User: How does an antibody grip a surface where acidic loops lie beside arginines and a few less polar side chains? The target is a TraR/DksA family transcriptional regulator.

Target sequence: MNSDRLETIRATLLLRQQELQEQARAGAEDEKPVELDQQRVGRLSRMDAMQAQAMSSEIGRRREVELARIGSALGRIDSGDYGYCVRCEEEIGEKRLEIDPAAPLCVDCAQRSENRGR

Starting antibody Fv: VH: EVQLVESGGGLVKPGGSLRLSCAASGFTIISSSMHWVRQTPEKRLEWVATIMDFGGTTYFPDSVKGRFTISRDNAKNSLYLQMNSLRAEDTAVYYCARTVRYYNSGITIPMDVWGQGTTVTVSS VL: DIVMTQTPLSLSVTPGQPASISCKSSQRLLKSNGNNRLNWYLQKPGQSPQLLIYYASNRFSGVPDRFSGSGSGTDFTLKISRVEAEDVGVYYCMQDLDELRTFGGGTKVEIK

Folding the sequences together gives this model.
Amino acid sequence: MNSDRLETIRATLLLRQQELQEQARAGAEDEKPVELDQQRVGRLSRMDAMQAQAMSSEIGRRREVELARIGSALGRIDSGDYGYCVRCEEEIGEKRLEIDPAAPLCVDCAQRSENRGR
Amino acid sequence: EVQLVESGGGLVKPGGSLRLSCAASGFTIISSSMHWVRQTPEKRLEWVATIMDFGGTTYFPDSVKGRFTISRDNAKNSLYLQMNSLRAEDTAVYYCARTVRYYNSGITIPMDVWGQGTTVTVSS
Amino acid sequence: DIVMTQTPLSLSVTPGQPASISCKSSQRLLKSNGNNRLNWYLQKPGQSPQLLIYYASNRFSGVPDRFSGSGSGTDFTLKISRVEAEDVGVYYCMQDLDELRTFGGGTKVEIK
């Protein structure tokens, strides 16, 4: 992979990292426990509020996983290992990296991890 | 001209520790994935450790995970295997081996160079 | 772990005659890019293993063309078209489909 493409990928990852960090600041308010005011809310609004908190907590967990993936991918760009599967060492397909520039695994190794719970 | 030379083998009691070394020449060790493979007295080959090129991610089979550690010293161009809590079944000839990746072609040549081996005996 | 099964365990061959060694894996070794992650090594008496064939069918540099590898998926074969005295030793297959490498049990080749 040539240096121009690596710098484009680095810029994409840095931009995505920044976006997620901004979302994390805003999302921290949404992850706080919801206090239910039963006297002021309508029927089933308690269930809606609890569902929104669970969703917000799951969004936060997904965001943390994505930030870790981006950090690791940026590290691989710095070390010269970007674009190679961290398990089998073969090149990761260009289409896979176009869709997911933070991908650490080739398609085959990613599928094997899902099948084994790894 | 590429060579790997292992050292540090010997006799050790069960539960003991031993550190193996592998001196590399003819290539820069950081640019290759490096492995330890052992050969049992029954002549079976068992992979026991990998350290990846550059980034240094490590992998181990379950049989040695938590007991063995692999590392390299780029200044000395050397690979190491730290073996702790040794058991009789760890008795083997230990080889270091390299895997080379050709970046232009994307081809990876697995374990294309092996050392001569160093003997580890775990016995009371 | 992927189990690699080699047959036969040993083989006595008259010089100049062909030899064939089988390696079967418990899981498919074919990647979506077409590479079969199956490799062959020879350990001559008193020596370290040396690479013969990588990715099922590619001869490593310096390996004579009497050695050939074939097969895909789970069934692989190493053939020696005309066995020579220098081909004596133990042949091992090895899979490196992912990070968990495993070797076959070996096939000892001897000259009659």

Advisor: It has to accommodate both charges while repaying the cost of stripping water from them. The structures and binding outcomes here are predictions, with no measurements behind them. H: and L: mark the antibody's heavy and light chains, target residues have no prefix, and numbering runs sequentially along each chain.

The target presents D81, Y84, V86, R87, E89 and E90 in loops, and D108, R112 and R116 on a helix.

User: Good or bad for binding: L:K31->S?

Advisor: Bad, by prediction. This CDR-L1 lysine lies against E90 and D108. Serine lacks its reach and positive charge, which probably suit those acids, though the variant has no reliable pose to confirm this. The starting design remains the current lead.

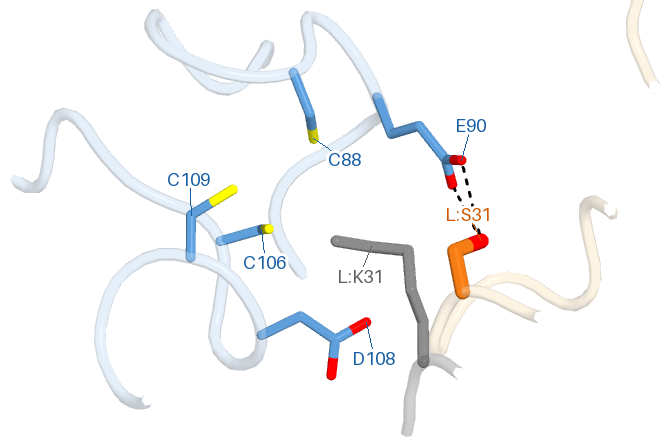
L:K31->S near E90 and D108, with the old side chain gray, the new one orange and target residues blue. In every panel, a dashed line is a polar contact in that particular model; the text counts only contacts that most of the models share.

User: Does H:R101->L/L:E99->K favour or disfavour binding?

Advisor: It is predicted to disfavour binding, so neither substitution stays. H:R101 in CDR-H3 rests on Y84 and hydrogen-bonds to the E89 backbone, while L:E99 in CDR-L3 forms salt bridges with R87 and R118. The new contacts are uncertain. Lysine might repel those arginines, but the two effects cannot be separated.

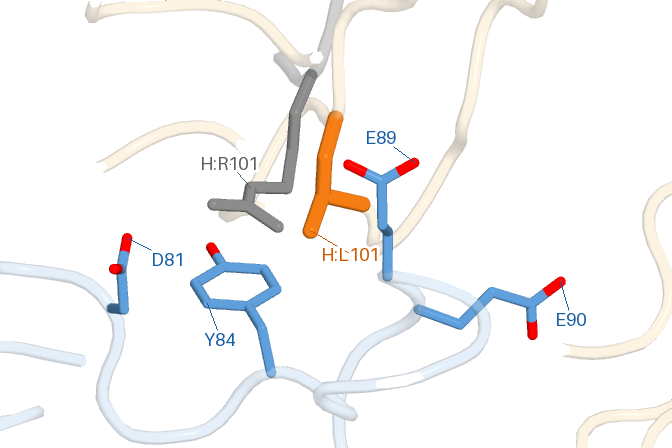
H:R101->L near Y84 and E89, overlaid on the earlier pose.

User: What happens to binding with L:R37->W/L:L100->E?

Advisor: It is expected to deteriorate, and the current lead stands. L:R37 in CDR-L1 pairs with E90 and hydrogen-bonds to the C88 backbone, whereas L:L100 in CDR-L3 only grazes R116 and R118. The variant cannot be placed confidently, but losing the arginine's charge beside E90 is a plausible cost.

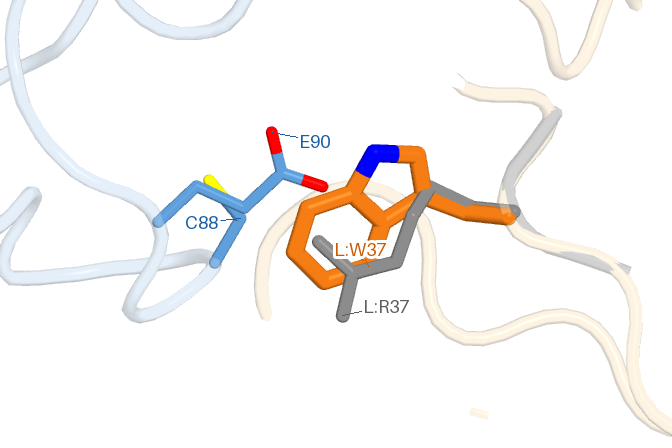
L:R37->W near C88 and E90, overlaid on the earlier pose.

User: Would L:R37->V/L:L100->Q bind less well than the current lead?

Advisor: Yes, less well in the prediction, so it is set aside. There is again no dependable pose, but valine can supply neither the salt bridge nor the side-chain hydrogen bond. Both variants suggest that L:R37 matters, although each also changes L:L100.

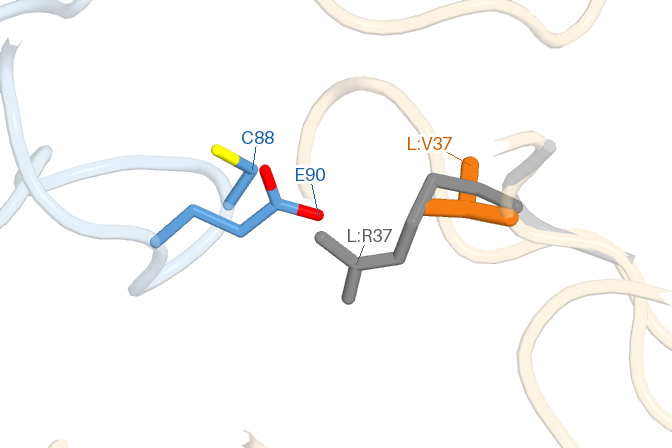
L:R37->V near C88 and E90, overlaid on the earlier pose.

User: With H:R101->N, would the complex be more or less stable?

Advisor: Less stable, as modelled, and the substitution is dropped. Short, polar asparagine may replace arginine's contact with Y84 poorly, though its own placement is unresolved.

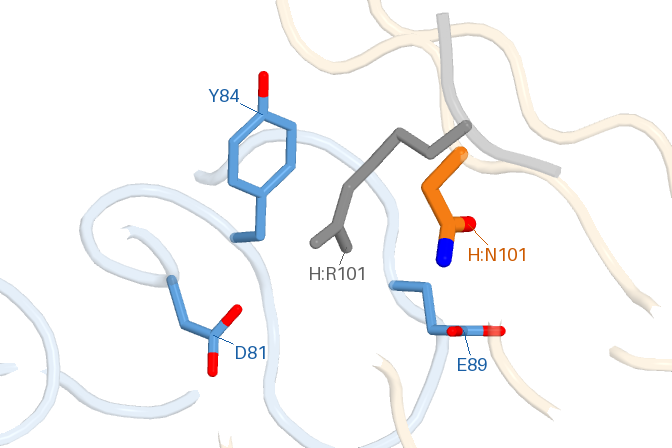
H:R101->N near D81, Y84 and E89, overlaid on the earlier pose.

User: Is H:T108->V good or bad for binding?

Advisor: Good, by prediction, and this becomes the current lead. The CDR-H3 threonine scarcely reaches E89, whereas valine sits against E89 and E90, and L:Y55 gains a hydrogen bond to E90. Exchanging a hydroxyl for a methyl preserves the branched shape and probably suits the hydrocarbon portions of those glutamates.

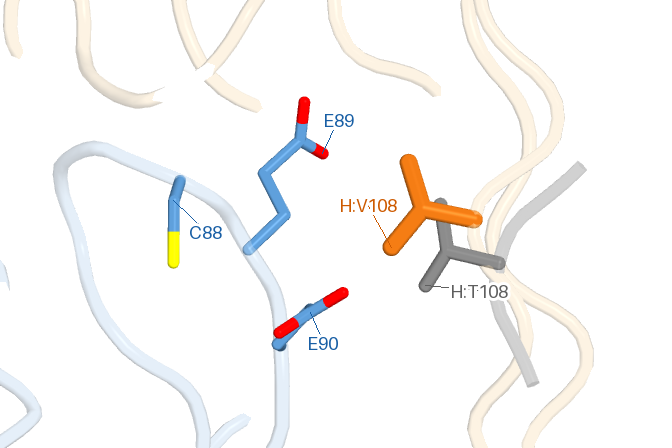
H:T108->V beside C88, E89 and E90.

User: Comment on whether L:E99->G favours or disfavours binding.

Advisor: It strongly disfavours predicted binding, so glutamate stays. In the current lead, L:E99 lies along R87 and forms salt bridges with R87 and R116. Glycine removes that charge and may loosen the loop, but no trustworthy pose shows the consequences.

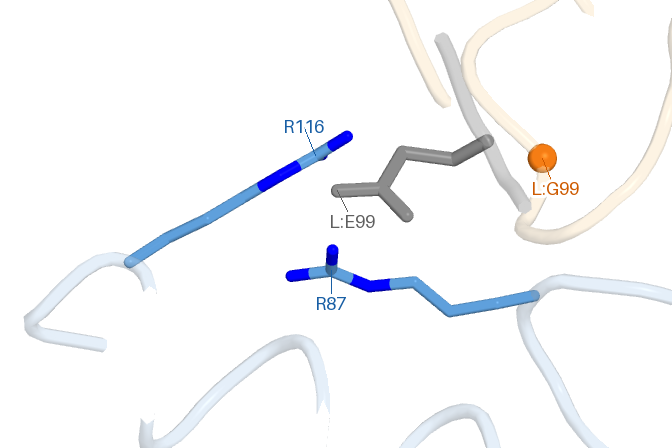
L:E99->G beside R87 and R116.

User: What happens when the binder carries H:Y103->K?

Advisor: Binding is expected to improve, making this the current lead. The CDR-H3 tyrosine leans on Y84. Lysine keeps that contact, adds a salt bridge to D81 and hydrogen-bonds to the G80 backbone, while its own backbone bonds to Y84. Its long chain apparently preserves packing while delivering a positive charge to the acidic loop.

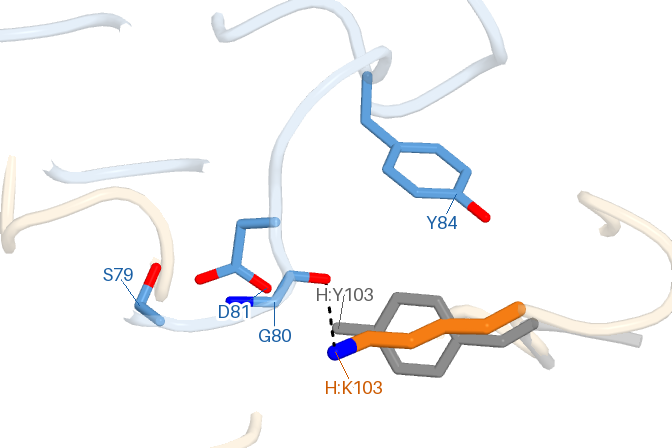
H:Y103->K beside G80, D81 and Y84.

User: Would H:F54->Y/L:E99->G bind less well than the current lead?

Advisor: Yes, weaker binding is predicted, and neither is kept. The CDR-H2 ring at H:54 shifts its contact from D81 to S79. Glycine at L:99 only brushes R87, losing the salt bridges to R87, R116 and R118. That loss probably contributes, given its earlier result alone, while tyrosine's own effect is unknown.

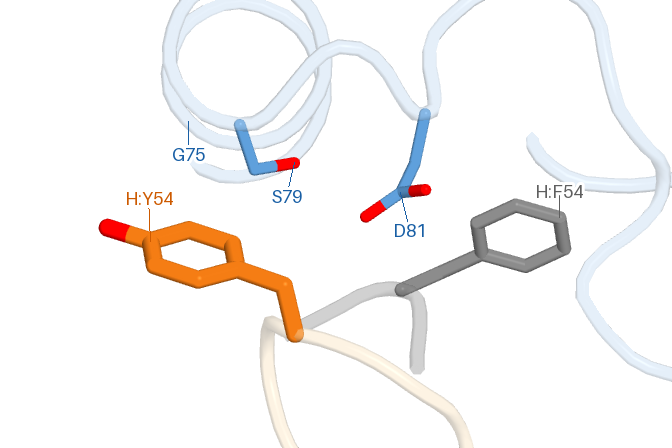
H:F54->Y near S79 and D81, with the old binder overlaid on the new pose.

User: If L:K31->S goes into the current lead, is the complex more or less stable?

Advisor: Much less stable, as computed, so lysine stays. It rests against E90 and D108 and forms a salt bridge with E90, where serine offers only a hydrogen bond. The contacts of H:V108 and L:Y55 with E90 also disappear, as does the bond from H:K103 to G80. New contacts from L:N33, L:N35 and L:L100 apparently cannot compensate.

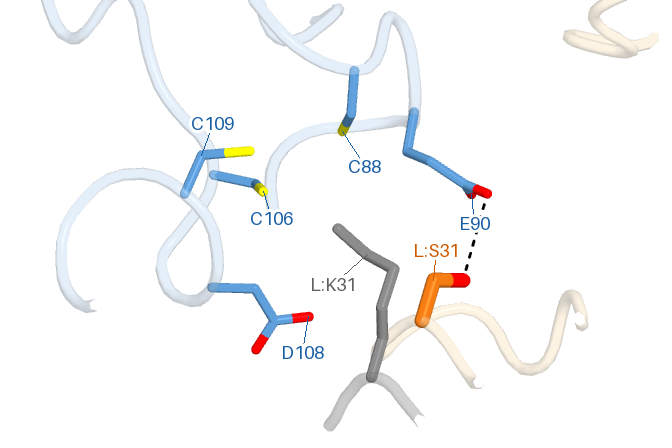
L:K31->S beside E90, C106 and D108.

User: Good or bad for binding: L:D98->E?

Advisor: Very bad in the prediction, and aspartate is retained. At this CDR-L3 position either acid forms salt bridges with R112 and R116, and glutamate adds packing against R112. These contacts do not explain the large loss, but preserving charge is no guarantee of a harmless substitution.

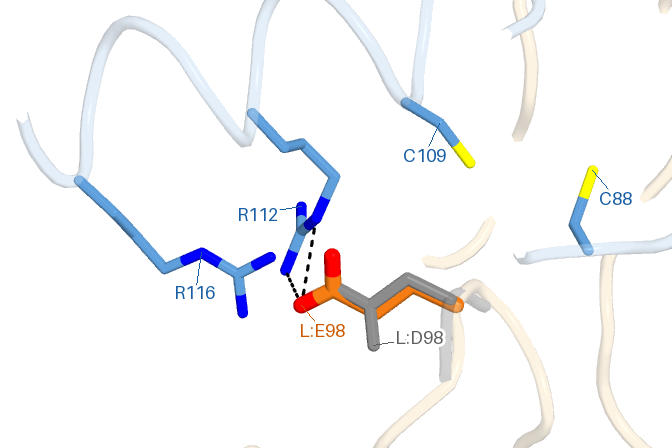
L:D98->E beside R112 and R116.

User: Does H:T57->F/H:R101->V favour or disfavour binding?

Advisor: It favours modelled binding and becomes the current lead. H:T57 in CDR-H2 has no persistent contact, whereas phenylalanine reaches V86. Valine at H:101 gives up the salt bridge that arginine makes with D81 in the preceding lead, but still rests on Y84 and E89. Elsewhere, H:F54 meets R76, L:Y55 settles against E90, and L:R101 pairs with E89. Better nonpolar packing is a plausible reason, though neither substitution can take the credit alone.

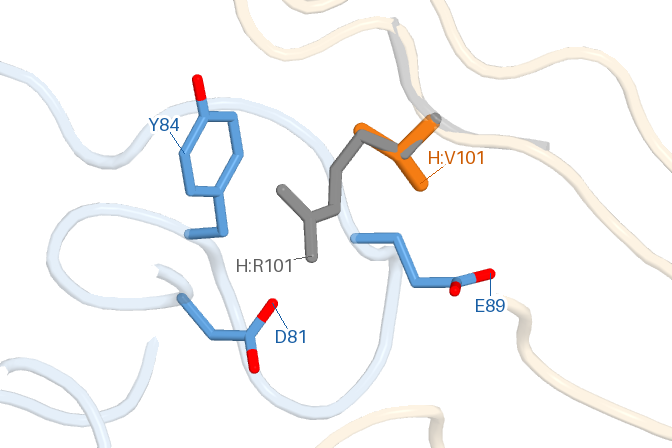
H:R101->V beside D81, Y84 and E89.

User: What happens to binding with H:M52->A/H:F57->E?

Advisor: It is predicted to deteriorate sharply, so the current lead holds. In CDR-H2, methionine lies against R87 and E89, and phenylalanine against V86. Neither replacement keeps a lasting contact. Alanine is probably too short, and glutamate poorly matched to a nonpolar valine.

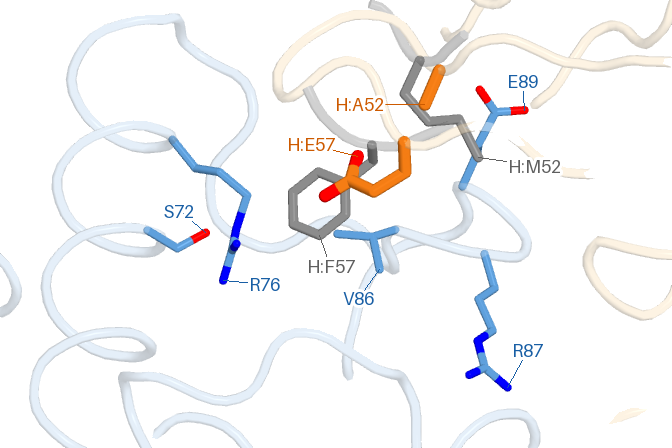
H:M52->A/H:F57->E near V86, R87 and E89.

User: Would H:T99->N/L:D98->Y bind less well than the current lead?

Advisor: Yes, by prediction, and both are left out. Asparagine in CDR-H3 turns a glancing contact with E89 into a hydrogen bond. Tyrosine trades the salt bridges to R112 and R116 for packing against D108, C109 and R112. Although L:E99 gains a salt bridge to R112, L:Q27 and L:L97 lose their contacts there, and L:Y55 loses its packing against E90. Disruption around R112 may outweigh the gains, but neither substitution is tested alone.

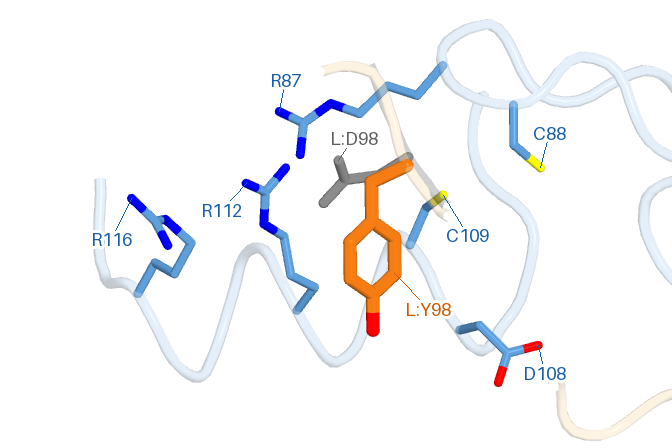
L:D98->Y beside D108, C109, R112 and R116.

User: With H:M52->A alone, is the complex more or less stable?

Advisor: Less stable, as computed, so methionine stays. Alanine loses the packing against R87 and E89, suggesting that reach matters here. The penalty is smaller than for H:M52->A/H:F57->E, which implies that H:F57->E adds a cost in that pair.

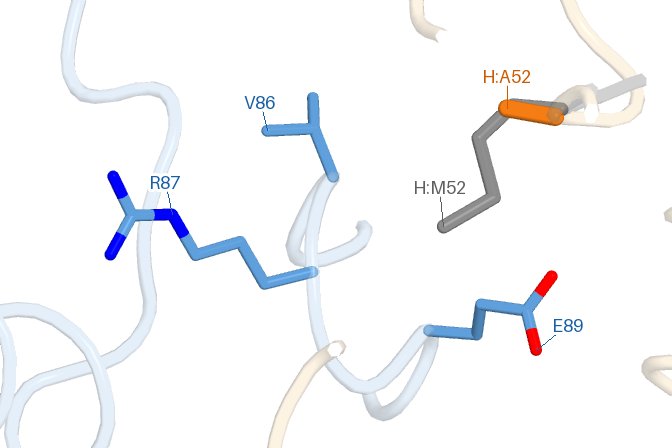
H:M52->A near V86, R87 and E89.

User: Is L:R101->N good or bad for binding?

Advisor: Very bad, by prediction, and it is not kept. This CDR-L3 arginine forms a salt bridge with E89. Shorter, neutral asparagine cannot reproduce that pairing, which is a likely cause, although the variant's pose is uncertain.

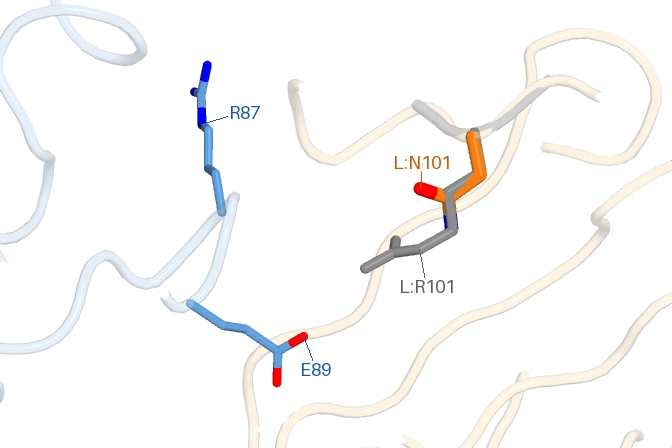
L:R101->N near R87 and E89, overlaid on the earlier pose.

User: Which design ranks highest overall?

Advisor: The one carrying H:T57->F/H:R101->V/H:Y103->K/H:T108->V. Its predicted binding is far better than the start's, with moderate confidence in the modelled interface.

Its sequence: VH: EVQLVESGGGLVKPGGSLRLSCAASGFTIISSSMHWVRQTPEKRLEWVATIMDFGGFTYFPDSVKGRFTISRDNAKNSLYLQMNSLRAEDTAVYYCARTVVYKNSGIVIPMDVWGQGTTVTVSS VL: DIVMTQTPLSLSVTPGQPASISCKSSQRLLKSNGNNRLNWYLQKPGQSPQLLIYYASNRFSGVPDRFSGSGSGTDFTLKISRVEAEDVGVYYCMQDLDELRTFGGGTKVEIK

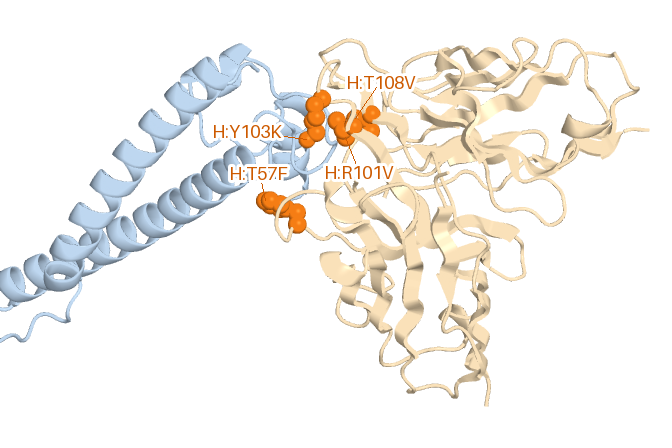
The whole final complex, with the target pale blue, the binder pale orange and side chains that differ from the start as orange spheres.

User: What does this target want from a binder?

Advisor: The predictions favour complementary charges on the light chain: long, positive L:K31, L:R37 and L:R101 facing the acids E89, E90 and D108, and negative L:D98 and L:E99 facing R87, R112 and R116. On the heavy chain they favour nonpolar packing, with H:M52 against R87 and E89, H:V108 against E89 and E90, and, as a pair, H:F57 on V86 and H:V101 on Y84 and E89. H:K103 combines packing on Y84 with a positive charge for D81.

They argue against shortening and neutralising those light-chain charges, lengthening L:D98 to glutamate, trimming H:M52 to alanine, or placing asparagine at H:101 or, probably, glutamate at H:57.